The target is a SKP1 component POZ domain-containing protein from lamiids: MIILRSFDRETFEVDEAVALESQTIKHMIEDDYDNTVIPLPNITSKILVKVIEYCKNHLEVPKAEDKTAKKD

The starting binder is a nanobody: EVQLLESGGGLVQPGGSLRLSCAASGRTDRIKFMAWFRQAPGKERELVSEIDFRGAIRYADSVKGRFTISRDNSKNTLYLQMNSLKPEDTAVYYCNALALEPGTLVDYWGQGTLVTVSS

The predicted pose of the binder on its target:
Amino acid sequence: MIILRSFDRETFEVDEAVALESQTIKHMIEDDYDNTVIPLPNITSKILVKVIEYCKNHLEVPKAEDKTAKKD
Amino acid sequence: EVQLLESGGGLVQPGGSLRLSCAASGRTDRIKFMAWFRQAPGKERELVSEIDFRGAIRYADSVKGRFTISRDNSKNTLYLQMNSLKPEDTAVYYCNALALEPGTLVDYWGQGTLVTVSS
């Protein structure tokens, strides 16, 4: 679990996998020895909520199809 | 757990100075952010200044250039140097610490110290 702290001092607990979907947040996690709390001084909570929603939506595993008509 | 104790409040004339202190005790190794808030009668509590574990500092616009936040890690003490005080700075000043606990950051508050700026 990663805790993100917005510019306007709101906190968001997210799974590490969700946080890693954002290239900006992923870079901060990889550069920080203590990466449990990530201050985001340039992102408001309104924007951060949308970023988190986007990242969560991109974690869905596509359903495997046992028959697919591929168009090559 | 974290305990916070403010001191240094009092009555001061406009243009004067005060230095507030906040002594932290308990599990202070978990503190990620420390801040000063203030609340004037009939108003909402507002952020005055904050310092984070990386040393980044921010101030409310109304106090920039007049107030200075600092921290002495060897004493686990947060300071607020208040210069050029104005009547609108009159408020109860609260020390705040945001400490890491499993899965969240938890707020801890002091009891407050009264600052009165009046002739």

The site combines target strands bearing Arg5, Arg9, Thr11, Val37 and Pro39 with an acidic loop that includes Glu30, Asp32 and Asp34. Numbering is sequential along each chain, rather than following an antibody scheme. All structures and outcomes here are computed, and none is measured.

The first design pairs Leu100→Glu with Thr104→Met in CDR3 and is predicted to impair binding. Leu100 rests against target Thr36 and Val37, while Thr104 only grazes target Ile3. Putting a charge on a hydrophobic contact may be the cost, but the variant has no reliable pose and the edits cannot be separated.

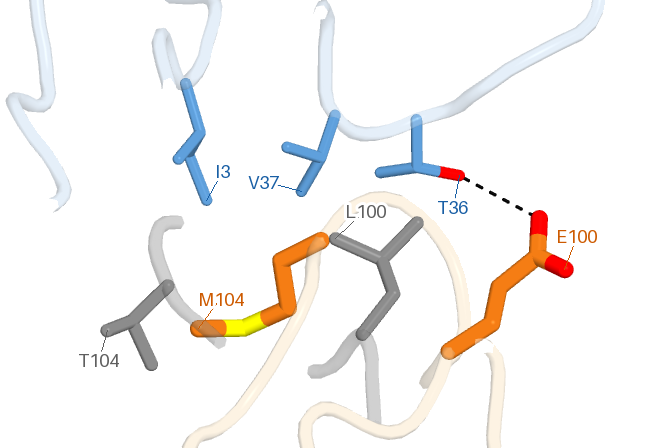
Leu100→Glu and Thr104→Met near target Ile3, Thr36 and Val37, with old side chains gray, new ones orange and target residues blue. Here and below, any dashes link polar atoms that lie close in one sampled model; some don't hold up in repeat predictions, and the text doesn't count them.

Ala56→Ser, in CDR2, is predicted to be neutral. Neither side chain makes a steady target contact, so the added hydroxyl has no evident partner. The starting design remains the parent sequence.

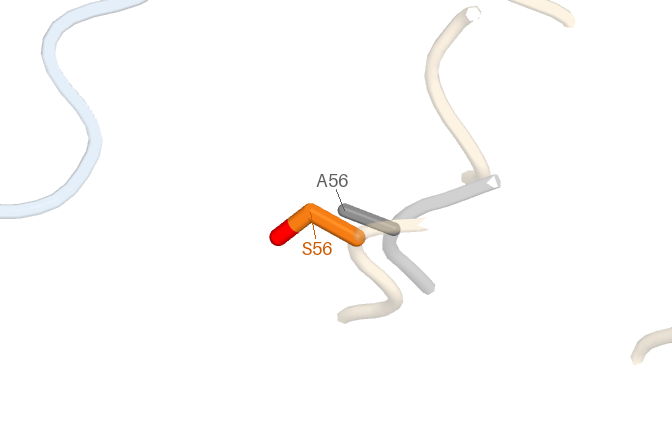
Ala56→Ser, with no target residue close enough to draw.

Leu98→Asp, in CDR3, gives a large predicted gain. The leucine merely lies against target Arg5, whereas the aspartate forms salt bridges with both Arg5 and Arg9. Binder Asp107 also picks up target Arg9, binder Arg58 loses its like-charge approach to that residue, and binder Leu105 trades target Ile3 for Arg5. A carboxylate seems to suit this basic patch far better than a hydrocarbon, and Asp98 enters the parent sequence.

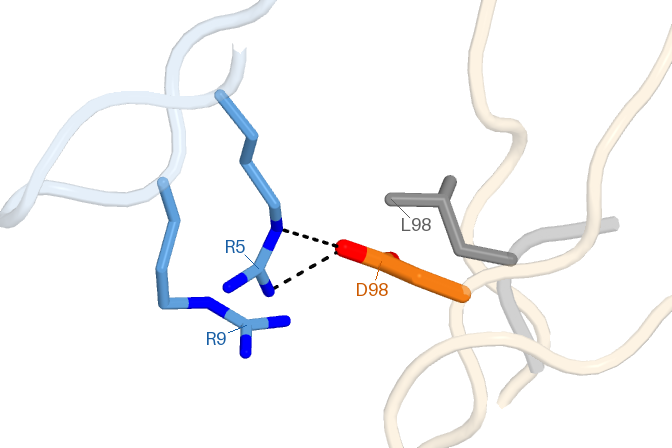
Leu98→Asp beside target Arg5 and Arg9.

With Leu105→Gln in CDR3, the modelled interface deteriorates sharply. The leucine sits on target Arg5, Thr11 and Val37, and the variant has no dependable pose. A polar amide is probably a poor substitute against the nonpolar parts of those side chains.

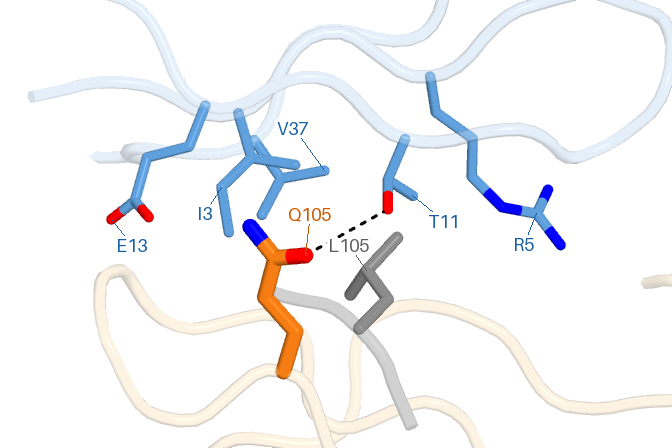
Leu105→Gln among target Ile3, Arg5, Thr11, Glu13 and Val37.

Asp52→Asn in CDR2, together with Asp107→Tyr in CDR3, is predicted to be strongly deleterious. Asp52 only brushes target Pro39, but Asp107 forms a salt bridge with target Arg9 that tyrosine cannot make. That loss is the likelier cause, though neither edit is isolated and the variant's placement is uncertain.

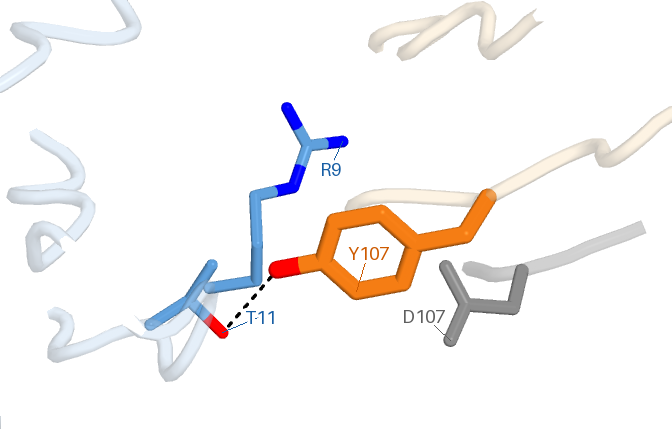
Asp107→Tyr near target Arg9 and Thr11.

The design combining Gly103→Asp and Leu105→Phe in CDR3 is expected to be a much weaker binder, and no convincing pose emerges. Gly103 lies at the fringe of target Ile3 and Glu13, where an aspartate could meet repulsion from the glutamate. Phenylalanine keeps position 105 hydrophobic but may be too bulky for the leucine's place. Either edit could be responsible.

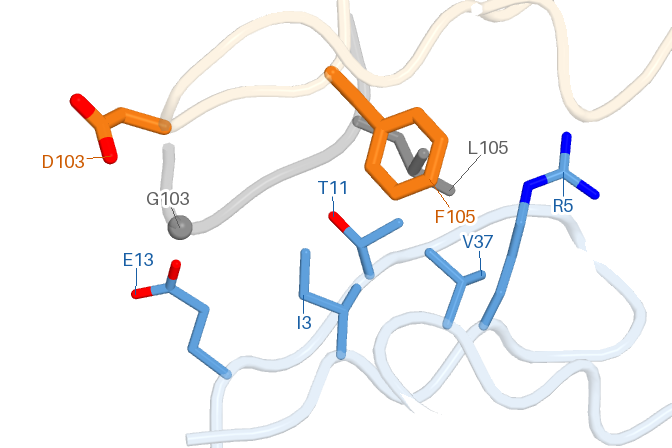
Leu105→Phe and Gly103→Asp with target Ile3, Arg5, Thr11, Glu13 and Val37.

Glu101→Met, also in CDR3, leaves predicted binding essentially unchanged. Both residues just skim target Ile3, so the charge here appears to matter little. The parent sequence keeps its glutamate.

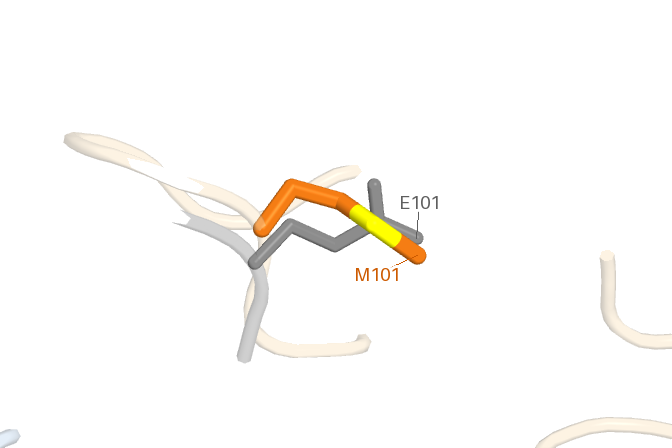
Glu101→Met, with no target residue within drawing distance.

A large predicted loss follows Glu50→Asp and Arg54→Phe in CDR2. In the parent sequence, Glu50 bridges target Arg5 and Arg9, while Arg54 pairs with target Asp32 and leans on Pro39. The shorter acid may fall short of its partners, and phenylalanine cannot form an ion pair. The variant is not reliably placed, and each edit's share is unknown.

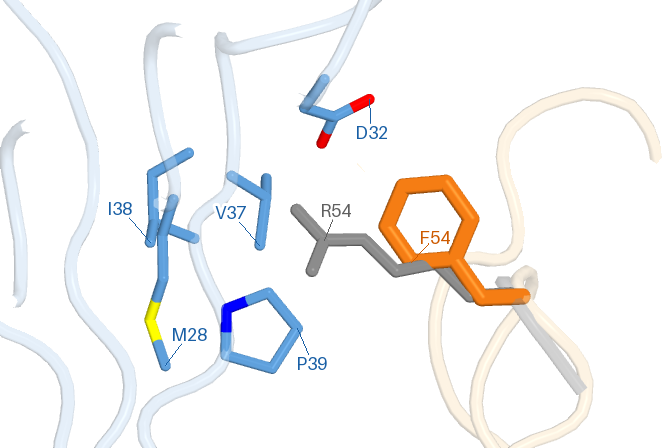
Arg54→Phe laid onto the earlier design's pose, near target Met28, Asp32, Val37, Ile38 and Pro39.

Arg54→Lys with Asp98→Leu is predicted to impair binding severely and yields no trustworthy pose. Restoring leucine removes the acid that engages target Arg5 and Arg9, which could alone explain the result. Lysine keeps the charge needed for target Asp32, but this design cannot tell us whether it substitutes for arginine.

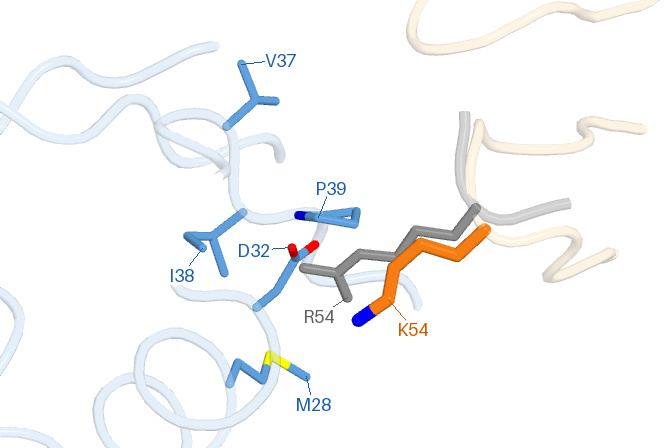
Arg54→Lys near target Met28, Asp32, Val37, Ile38 and Pro39.

Leu105→Asp is predicted to be highly deleterious. Although target Arg5 is nearby, the leucine also covers target Thr11 and Val37, and the variant finds no settled pose. As with glutamine, the likely problem is lost nonpolar packing, which a neighbouring arginine does not seem to offset.

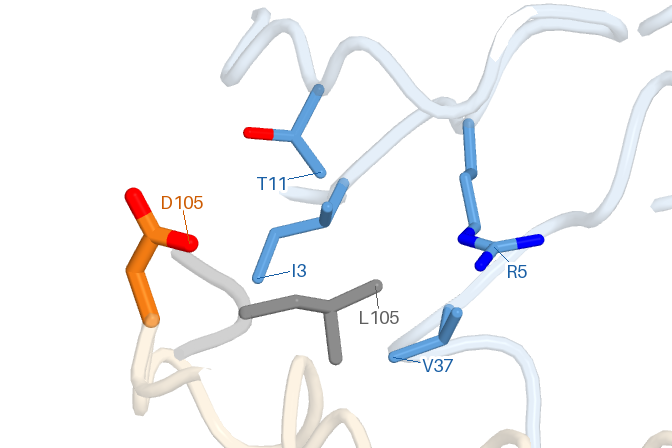
Leu105→Asp laid onto the earlier design's pose, with target Ile3, Arg5, Thr11 and Val37.

The modelled interface deteriorates greatly with Glu50→Trp. The edit removes the carboxylate that pairs with target Arg5 and Arg9 and puts a large indole in its place. With no reliable pose to inspect, lost charge and crowding are both plausible causes.

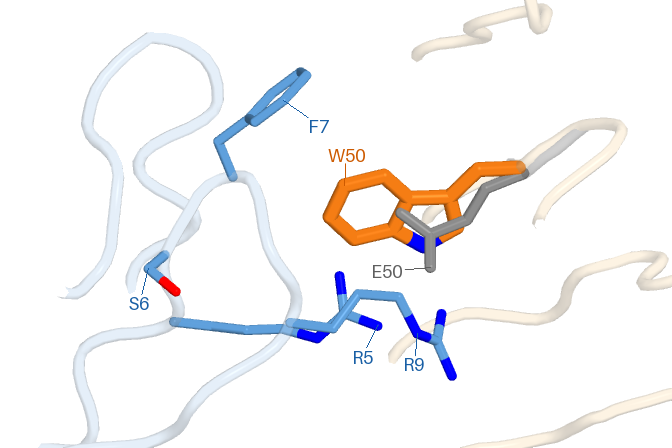
Glu50→Trp laid onto the earlier design's pose, beside target Arg5, Ser6, Phe7 and Arg9.

Phe53→Ala, in CDR2, is expected to give a weaker binder. The phenyl ring lies against target Pro39, while alanine keeps no steady contact. Aromatic rings pack well on proline, and a methyl group is presumably too short to reach it.

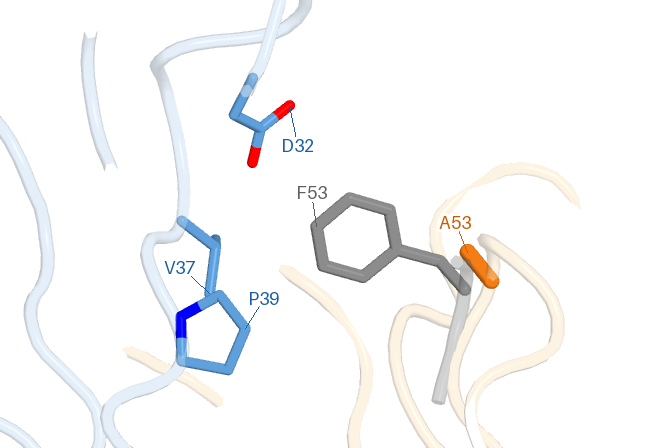
Phe53→Ala near target Asp32, Val37 and Pro39.

Phe33→Asp in CDR1 and Asn96→Gly in CDR3 together bring a large predicted loss, leaving the pose unresolved. Phe33 covers target Arg5, Val37 and Pro39, and Asn96 hydrogen-bonds to target Arg9. The pair gives up both a broad nonpolar surface and a polar contact, and either could matter.

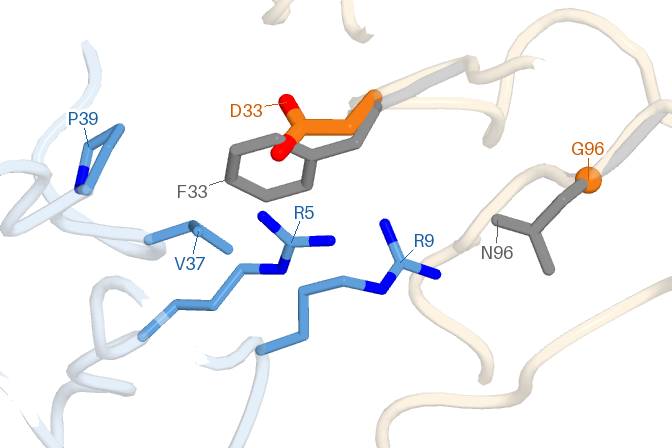
Phe33→Asp and Asn96→Gly laid onto the earlier design's pose, with target Arg5, Arg9, Val37 and Pro39.

Phe33→Tyr with Phe53→Leu is predicted to impair binding greatly. Both phenylalanines touch target Pro39, and the variant has no credible pose. A hydroxyl may not fit at position 33, or leucine may cover the proline less well, but the contacts do not explain why such conservative edits cost so much.

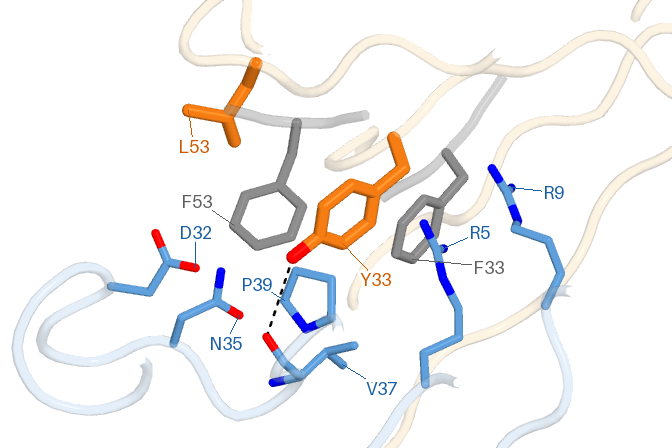
Phe33→Tyr and Phe53→Leu with target Arg5, Arg9, Asp32, Asn35, Val37 and Pro39.

With Lys32→Tyr in CDR1 and Thr104→His in CDR3, the modelled interface improves greatly. Tyrosine replaces the lysine's salt bridge to target Asp34 with a hydrogen bond and packing on that residue, while keeping contact with target Val37. His104 gives up the threonine's hydrogen bond to target Thr11 and only grazes Thr11 and Ile3.

Elsewhere, binder Phe53 gains target Asp34, and binder Arg54 reaches target Glu30 and the Met28 backbone. Binder Asp98 lets go of target Arg9, and binder Leu100 leaves target Thr36 and Val37. Closer engagement of the acidic loop may account for the gain, but neither edit is tested alone. Both enter the parent sequence.

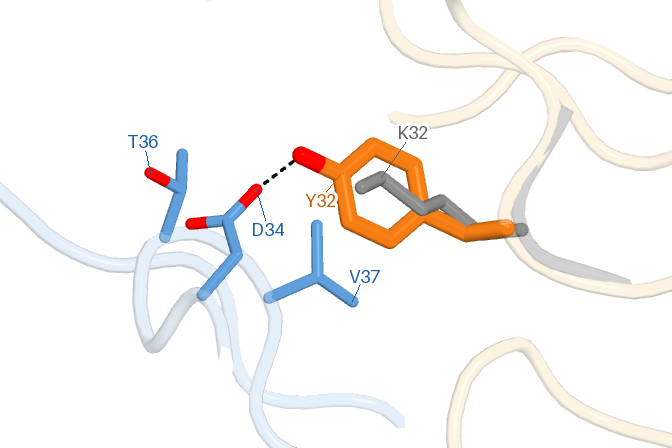
Lys32→Tyr beside target Asp34, Thr36 and Val37.

Arg54→Val combined with Gly103→Arg is predicted to be strongly deleterious. Arg54 now forms a salt bridge with target Glu30, packs against Glu30 and Tyr33, and hydrogen-bonds to Asn35 and the Met28 backbone. Valine has neither the reach nor the polar groups for this role. Gly103 is only marginally in contact with target Ile3 and Glu13, but an arginine there could also contribute, and the variant's pose is undetermined.

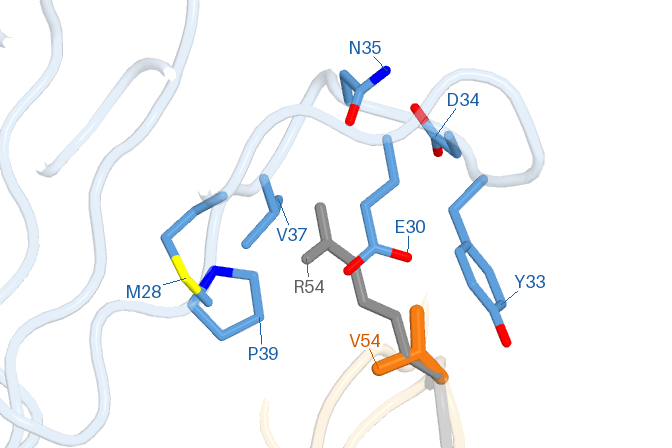
Arg54→Val laid onto the earlier design's pose, among target Met28, Glu30, Tyr33, Asp34, Asn35, Val37 and Pro39.

The best design overall carries Lys32→Tyr, Leu98→Asp and Thr104→His. Its interface is confidently modelled, and it is expected to be a much stronger binder than the starting nanobody: EVQLLESGGGLVQPGGSLRLSCAASGRTDRIYFMAWFRQAPGKERELVSEIDFRGAIRYADSVKGRFTISRDNSKNTLYLQMNSLKPEDTAVYYCNADALEPGHLVDYWGQGTLVTVSS

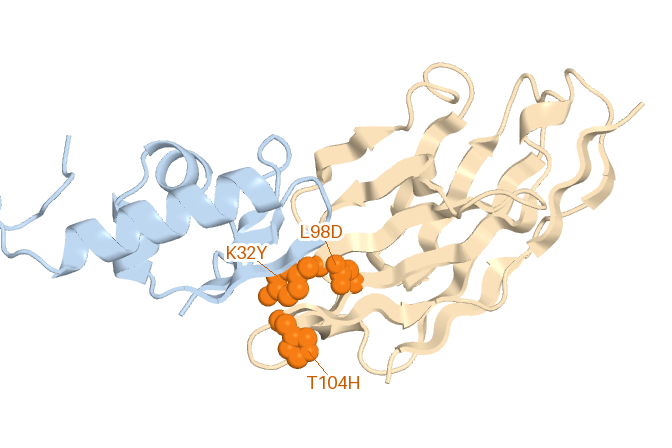
The whole final complex, with the target pale blue, the binder pale orange and side chains that differ from the start as orange spheres.

For this target, the predictions favor acids facing Arg5 and Arg9, supplied by binder Glu50, Asp98 and Asp107 and supported by binder Asn96. Beside them they favor nonpolar packing, with binder Leu105 over target Thr11 and Val37, and binder Phe33 and Phe53 around target Pro39. At the acidic loop they favor a long, basic hydrogen-bond donor at binder position 54 and, in combination with His104, a tyrosine at position 32. The evidence for positions 32, 33, 54, 96, 104 and 107 comes only from paired edits. Binder positions 56 and 101 tolerate the substitutions tried. The changes to avoid are a polar or charged residue at 105, a bulky aromatic in place of Glu50, removal of the ring at 53, and a return to leucine at 98.